The starting design was a nanobody (VHH) of 116 residues, modelled against a transcription elongation factor from Caldivirga. It lay across the target's strands and neighboring loops, with its long third binding loop, CDR3, reaching a helix. Every structure here was predicted and every outcome inferred from those predictions, with nothing measured.

Target sequence: MATLRYRCPYCGTRLTMISGGDELMVGCSKCGIYVIVNIDDALREVDSNVSSESVEKALARVMYKKYLMYSVKAMAVRESAKSINNSPQGR

Starting nanobody: QLQLVESGGGLVQAGGSLRLSCTASGSTYLMGWFRQGPGKEREFVAYIVVSSGSTYYADSVKGRFTISRDNAKNTLYLQMNSLKSEDTAVYYCAAAETRNVENLVWGKGTRVTVSS

The predicted pose of the binder on its target:
Amino acid sequence: MATLRYRCPYCGTRLTMISGGDELMVGCSKCGIYVIVNIDDALREVDSNVSSESVEKALARVMYKKYLMYSVKAMAVRESAKSINNSPQGR
Amino acid sequence: QLQLVESGGGLVQAGGSLRLSCTASGSTYLMGWFRQGPGKEREFVAYIVVSSGSTYYADSVKGRFTISRDNAKNTLYLQMNSLKSEDTAVYYCAAAETRNVENLVWGKGTRVTVSS
């Protein structure tokens, strides 16, 4: 598990990355929002010309972009749940 | 909508053991445990990939905790042995419904208190 230099846009806490087997998770420990991607897919997006130090930084950037892209929906659902006045359709 | 219901939390003496359970209402690709101690941020504990049975642990629990799953009951377990005071936390079940998911689904949590 590694703490990234990137911060959650919702609370400012540094994002964490958890790796194991074929899976990478990136998420915010405070908000509890985590996205999971296949490690081969993430590495495919990394430029193979970079050094091992640059590969780690590039992987972190790829995972940050995936967090930004996917967390919008999770945050919207969470905000709707907080505001629900017992509406049958998730309101 | 996937729902997760945890149980098994309680008060236990240091050095003791406890088993947590989490039942899922639907299909899962990956299930795991996170915890949040007093005044701390939520931290990863362990996860299991449902199809392969592969397991992964945080360094702080390796060798003491065991994650497992009963596929027939759609139930995740966390066997916690050699408990320490620093294991005191609310334990959350989490699941991903598919690979490359946008977010984890969370349970409400179950409280574990380890007394010294």

Numbering runs sequentially along each chain rather than by an antibody scheme. Binder Phe34, Phe44 and Tyr47 gathered around target Ile18, while binder Leu104 and Trp106 rested on target Tyr34. Binder Val101 paired its backbone with that of target Ile36, and binder Arg99 and Glu102 formed salt bridges with target Glu23 and Lys73, respectively. This was the first baseline, meaning the best design so far, on which new mutations were made.

## Design 1: L30G and L104V

Two binder leucines were shortened: Leu30, which lay against target Met25, and Leu104, which covered target Tyr34 and Ile36. The design ranked far lower than the baseline. It could not be placed reliably on the target. Lost hydrophobic contact was a plausible cause, though neither mutation could be singled out.

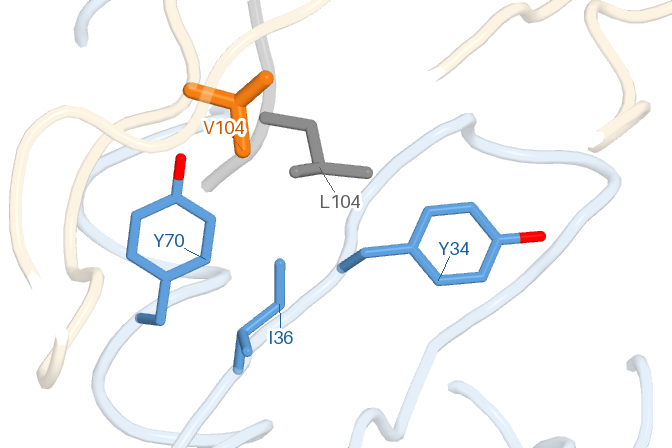
L104V near target Tyr34, Ile36 and Tyr70, with the old side chain gray, the new one orange and target residues blue. Here and below, any dashes link polar atoms that lie close in one sampled model; the text counts only contacts that most of the models share.

## Design 2: Y47L and N103D

Binder Tyr47 had touched target Ile18 and Met25 and hydrogen-bonded to the target Gly20 backbone, while binder Asn103 had met target Ala74. Replacing them with leucine and aspartate was computed to be unfavorable. No dependable pose emerged, so the lost hydroxyl and the added charge both remained suspects.

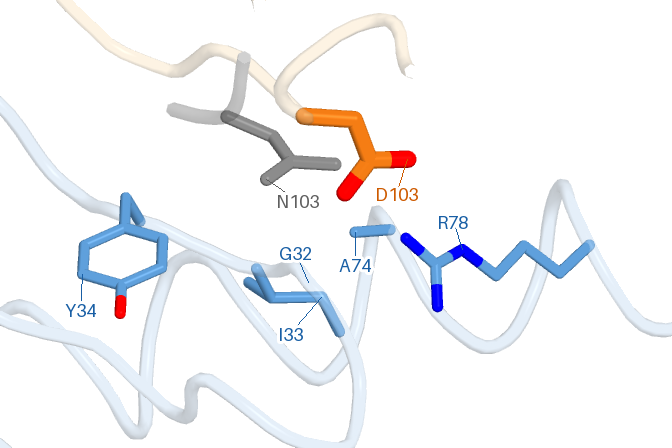
N103D near target Tyr34, Ala74 and Arg78.

## Design 3: L30I and N103V

Beta-branched side chains replaced binder Leu30, beside target Met25, and binder Asn103, beside target Ala74. This design outperformed the start in silico and became the baseline.

Binder Ile30 touched target Glu23 and Ile36, and binder Val103 met both Tyr70 and Ala74 of the target helix. Binder Arg42 gained a backbone hydrogen bond with target Ser29, while binder Glu102 lost its salt bridge. Nonpolar valine probably suited the helix's aromatic ring and methyl group better than an amide had, but the gain belonged to the pair.

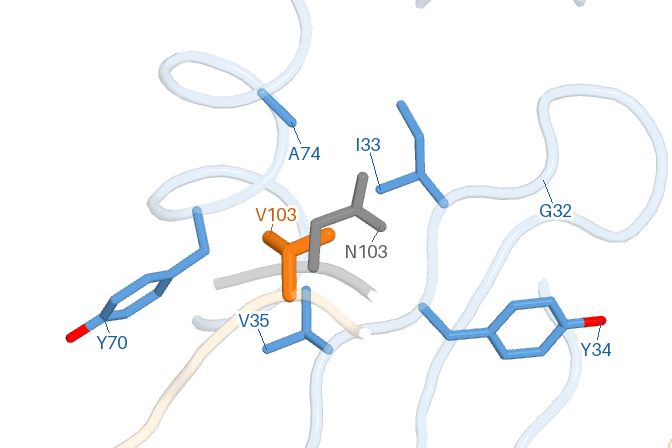
N103V near target Tyr34, Tyr70 and Ala74.

## Design 4: Y47F

This mutation removed only the hydroxyl of binder Tyr47, a residue that bonded to the target Gly20 backbone and leaned on target Met25. The design ranked far lower. Phenylalanine still touched both residues but could not make the hydrogen bond, and binder Phe34 lost contact with target Ile18. The hydroxyl probably held this face of the nanobody in register with the target loop.

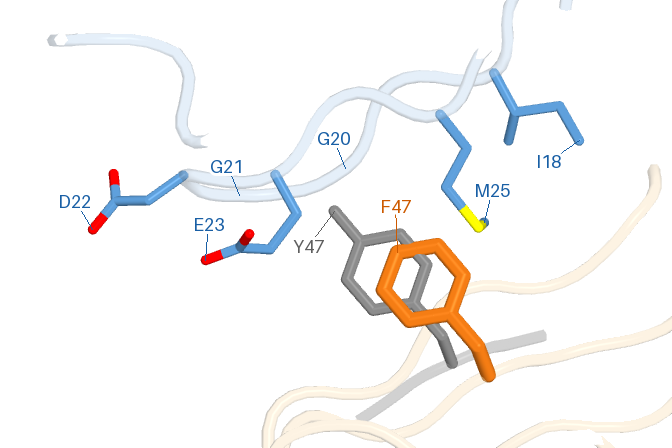
Y47F near target Ile18, Gly20 and Met25.

## Design 5: Y47H and R99H

Histidine replaced both binder Tyr47, at target Gly20 and Met25, and binder Arg99, which in this baseline hydrogen-bonded to target Asn38. The pair was computed to be strongly unfavorable. Binder His47 kept only target Met25, and binder His99 found no lasting partner. Histidine can form hydrogen bonds, but it may have been too short to reproduce either one.

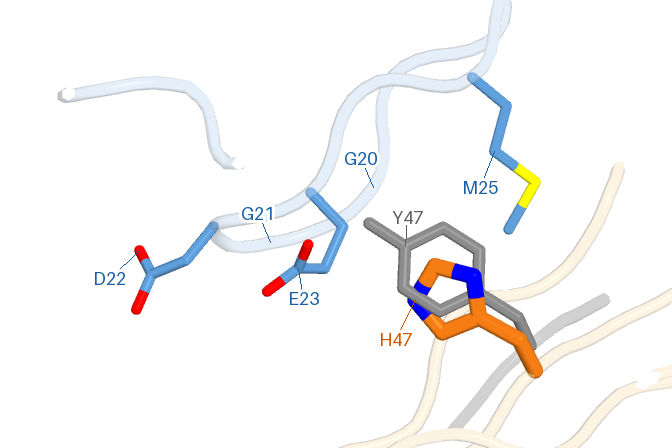
Y47H near target Gly20, Glu23 and Met25.

## Design 6: E102S

Binder Glu102, by now engaged through a backbone hydrogen bond with target Ile36, became serine. The design ranked higher, and the mutation was carried forward.

Serine kept that bond. Elsewhere, binder Tyr47 gained a hydrogen bond to target Glu23, and binder Asn100 gained one to target Asp41, although binder Ile30 and Val103 gave up some packing. With its salt bridge already gone, the glutamate may have been a needless charge whose removal let the loop settle.

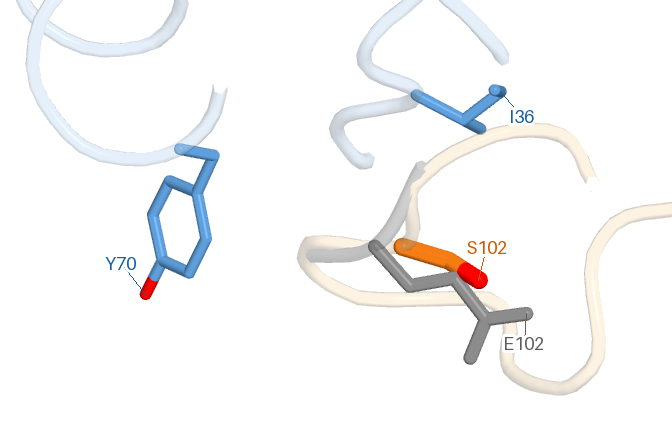
E102S near target Ile36 and Tyr70.

## Design 7: Y56E

Glutamate replaced binder Tyr56, which had lain over target Gly20 and Gly21 and hydrogen-bonded to the latter's backbone. In silico, the design underperformed by a wide margin. The glutamate only grazed target Ser19 and Gly20, and the hydrogen bonds gained in design 6 disappeared. Glycines leave their backbone exposed, and a flat ring likely covered that surface better than a flexible acid could.

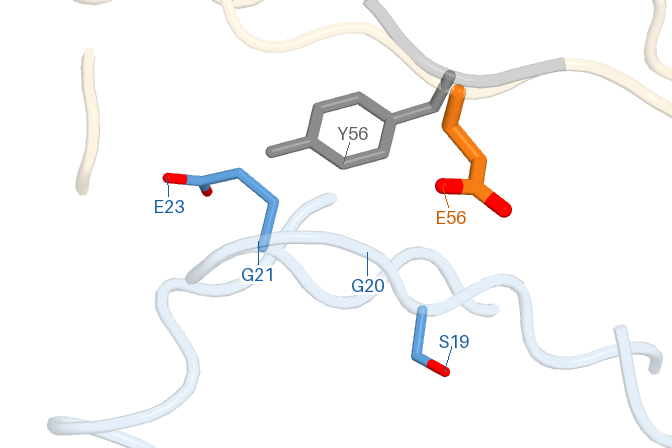
Y56E near target Ser19, Gly20 and Gly21.

## Design 8: R99L

Binder Arg99, now only brushing target Ile36, Val37 and Asn38, was changed to leucine. The design ranked lower. Leucine made no persistent contact, binder Ala96 left target Ile36, and binder Asn100 lost its bond to target Asp41. Arginine's own faint contacts did not explain the result, which may have reflected a change in loop shape.

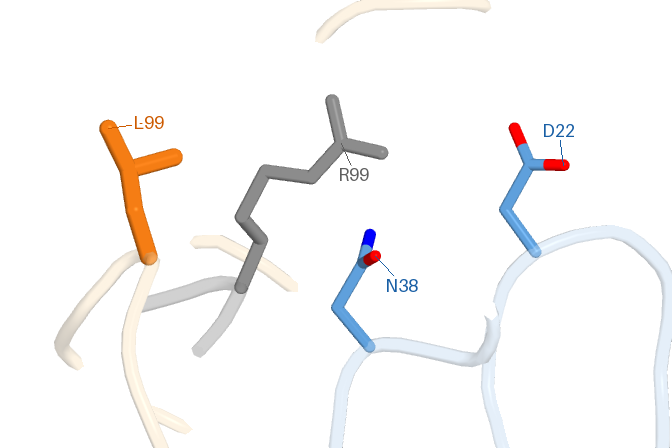
R99L near target Asp22 and Asn38.

## Design 9: A96W

Binder Ala96, whose small side chain sat against target Ile36, became tryptophan. This was computed to be highly unfavorable. The new residue reached target Met25, Tyr34 and Ile36, but the nanobody shifted, separating binder Ile30, Phe34 and Arg42 from target Met25, Ile18 and Ser29, respectively. The large ring seemed to act as a wedge, gaining local contact at the expense of the wider fit.

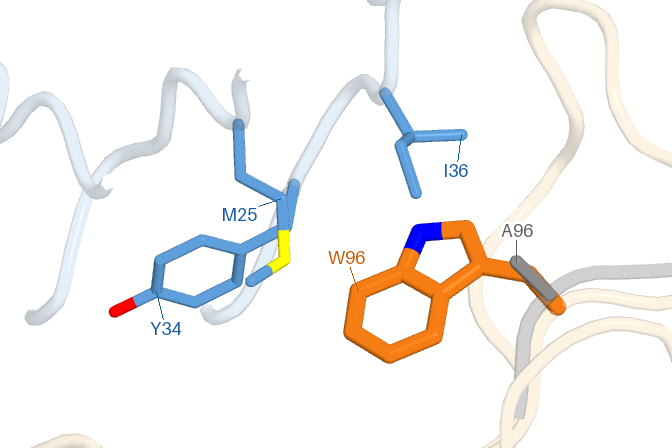
A96W near target Met25, Tyr34 and Ile36.

## Design 10: V101A and L104R

Binder Val101 had touched target Tyr70, while binder Leu104 had paired backbones with target Tyr34 and covered both it and target Ile36. With alanine and arginine in their places, the design ranked far below the baseline. The pose moved, binder Ala101 bonded to the target Ile36 backbone, and binder Arg104 ended up near target Lys73. Charge repulsion and lost nonpolar packing could both have contributed.

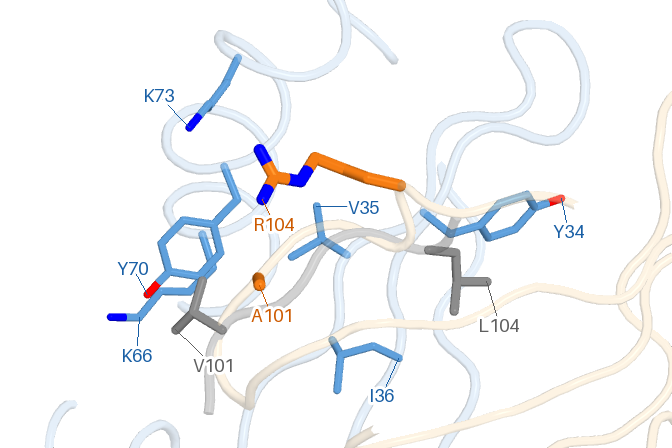
V101A and L104R near target Tyr34, Ile36, Tyr70 and Lys73.

## Design 11: I30P and Y47R

Proline replaced binder Ile30, which touched target Glu23 and Met25, and arginine replaced binder Tyr47, which hydrogen-bonded to target Gly20 and Glu23. The pair underperformed heavily in silico. Binder Arg47 formed a salt bridge with target Glu23 but lacked the bond to target Gly20. Binder Pro30 had no stable contact, and neighboring Tyr29 let go of target Glu23. The new charge pair apparently could not repay those losses.

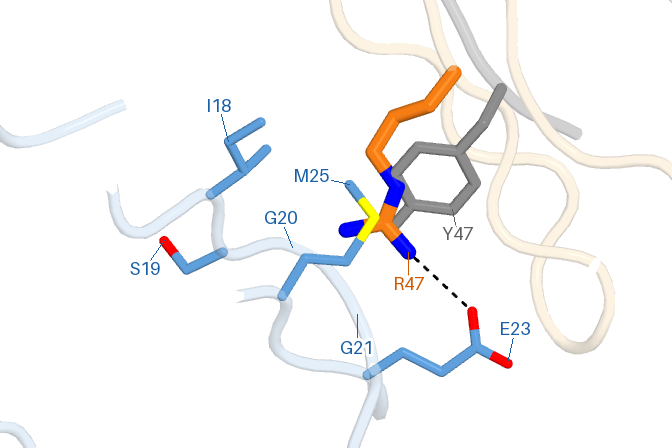
Y47R near target Gly20, Glu23 and Met25.

## Design 12: I30L and V103N

Binder Ile30, on target Glu23 and Met25, and binder Val103, on target Tyr70, returned to their starting identities. The result ranked much lower. In a shifted pose, binder Leu30 met target Glu23 and Ile36, while binder Asn103 touched target Ala74 and bonded to the target Tyr70 backbone. The hydrogen bonds gained in design 6 vanished, suggesting that one or both beta-branched residues had helped position the nanobody.

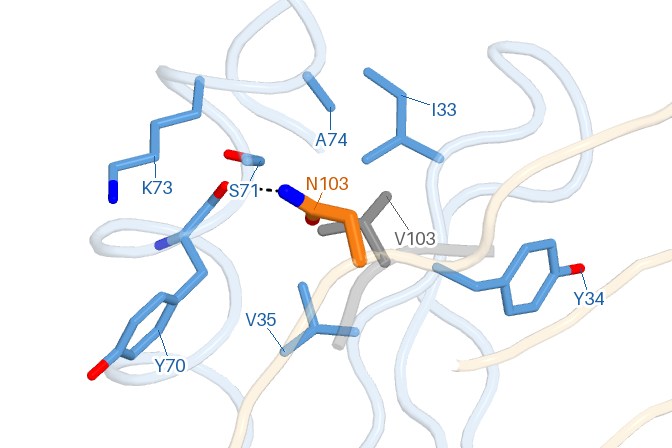
V103N near target Tyr70, Lys73 and Ala74.

## Design 13: N100L and V101P

Binder Asn100, hydrogen-bonded to target Asp41, became leucine, and binder Val101, against target Tyr70, became proline. The combination was computed to be favorable and became the new baseline.

Binder Leu100 lay on target Ile36 and Val37, and binder Pro101 spanned target Val37 and Tyr70. Binder Tyr29 and Ile30 also closed onto target Ile36 as binder Leu104 left it. Covering this hydrophobic strand may have been worth more than the polar bond, and proline may have stiffened the loop, but neither mutation was tested alone.

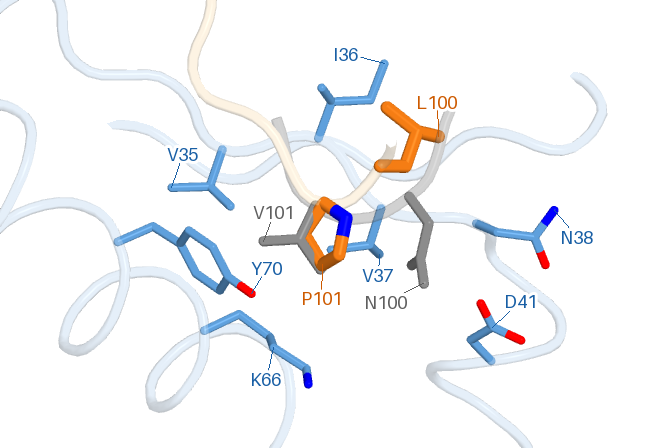
N100L and V101P near target Ile36, Val37, Asp41 and Tyr70.

## Design 14: Y29T and I30Y

Binder Tyr29 had hydrogen-bonded to target Glu23 and touched target Ile36, and binder Ile30 had met target Met25 and Ile36. Changing them to threonine and tyrosine ranked far lower. Binder Thr29 made no consistent contact. Binder Tyr30 reached target Glu23 and Ile36, but binder Phe34, Tyr47 and Ala96 each lost an interaction. A tyrosine one position along apparently could not do the same job and may have crowded the interface.

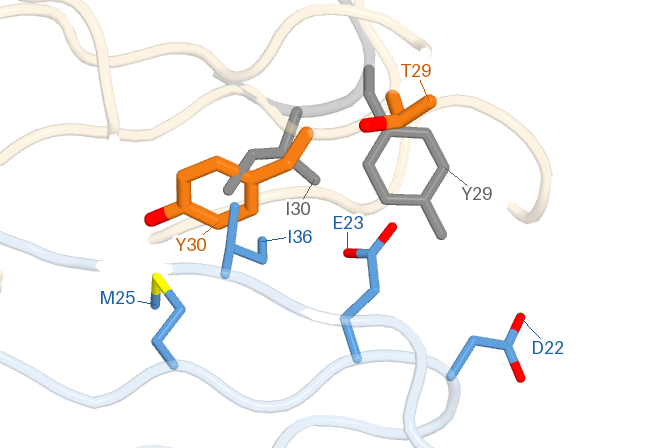
I30Y and Y29T near target Glu23, Met25 and Ile36.

## Design 15: V49I and V103N

Binder Val49, scarcely reaching target Glu23, grew to isoleucine, while binder Val103, on target Tyr70, became asparagine. The design greatly underperformed in silico. Binder Ile49 pressed on target Glu23, and binder Asn103 bonded to the target Tyr34 backbone. Binder Tyr47 lost its bond to target Glu23, and binder Tyr29 and Ala96 left target Ile36. Crowding near the glutamate may have compounded the loss of valine's packing.

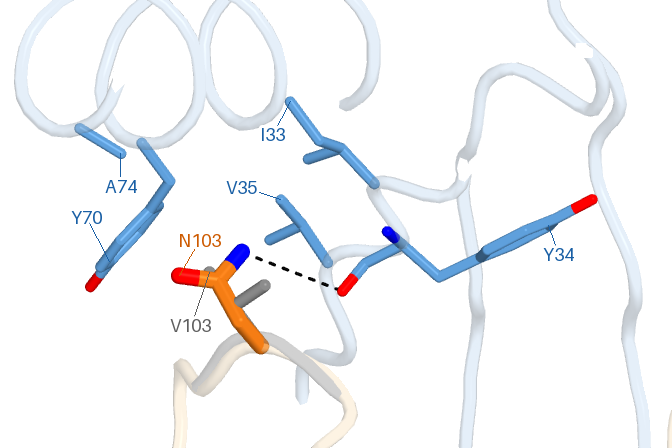
V103N near target Tyr34, Tyr70 and Ala74.

## Design 16: P101I and V103N

Isoleucine replaced binder Pro101, which bridged target Val37 and Tyr70, and asparagine replaced binder Val103, also on target Tyr70. Together they were computed to be very unfavorable. The pose was too uncertain to interpret, though disturbing both contacts with the helix may have unsettled CDR3.

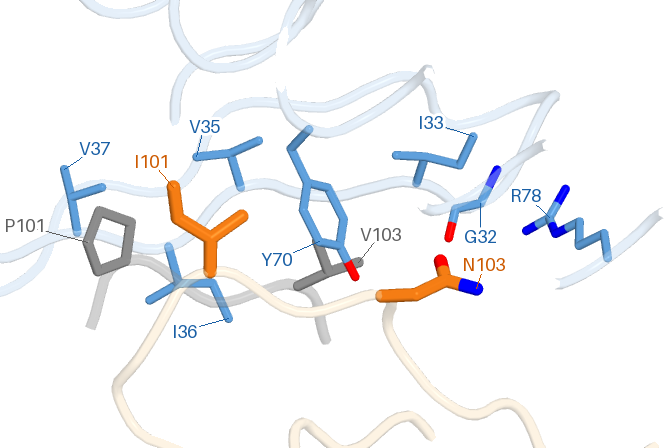
V103N and P101I near target Ile36, Val37 and Tyr70.

## Design 17: V103N

Binder Val103, resting on target Tyr70, was changed to asparagine alone. The design ranked lower than the baseline. Asparagine hydrogen-bonded to the backbone of that tyrosine instead of packing against it, suggesting that nonpolar contact mattered more here. The drop was smaller than in designs 15 and 16, so V49I and P101I probably added costs in those pairs.

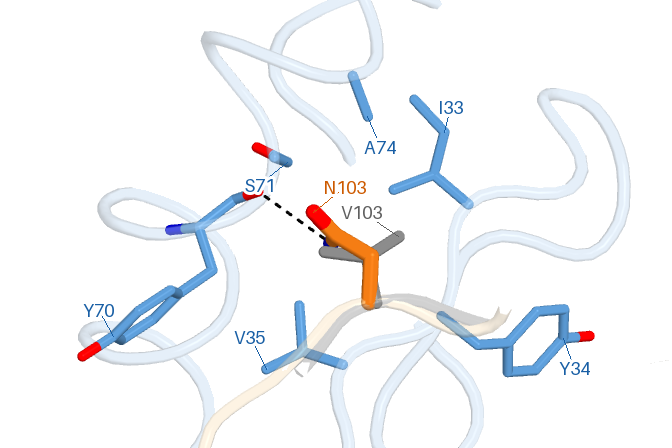
V103N near target Tyr70, Ser71 and Ala74.

## The best design and the target's preferences

Design 13 was the best overall, ranking far higher than the start with a confidently predicted interface. It carried L30I, N100L, V101P, E102S and N103V.

Final nanobody: QLQLVESGGGLVQAGGSLRLSCTASGSTYIMGWFRQGPGKEREFVAYIVVSSGSTYYADSVKGRFTISRDNAKNTLYLQMNSLKSEDTAVYYCAAAETRLPSVLVWGKGTRVTVSS

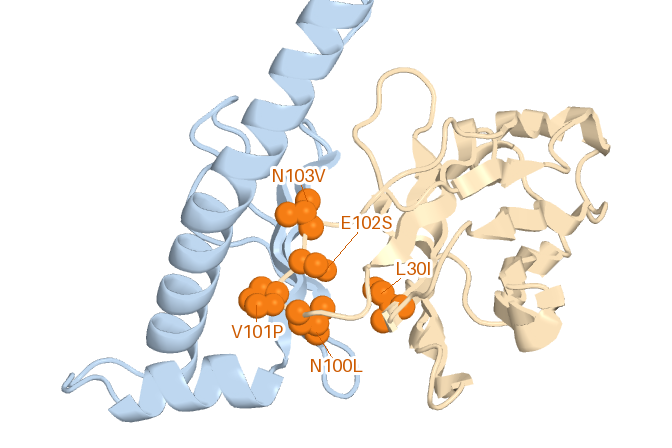
The whole final complex, with the target pale blue, the binder pale orange and side chains that differ from the start as orange spheres.

The predictions favored a largely nonpolar CDR3 laid along the target strand from Tyr34 to Val37. Binder Ser102 and Leu104 supplied backbone pairing, with serine preferred to glutamate at 102. Binder Leu100, Pro101 and Val103 covered the strand and target Tyr70, although only valine's benefit was isolated. Nearby, the favored binder had isoleucine at 30 and a small residue at 96.

They also favored tyrosines that both packed and hydrogen-bonded around target Gly20 to Glu23, most clearly at binder positions 47 and 56, and probably at 29. Binder Phe34, Phe44 and Trp106 provided further aromatic contacts but were never varied, and arginine was preferred to leucine at 99 for unclear reasons.

The predictions argued against removing the hydroxyl at binder position 47, or placing an acid at 56, a bulky ring at 96 or asparagine at 103. Less directly, they disfavored a positive charge at binder position 104, near target Lys73, and any new contact that displaced the surrounding fit.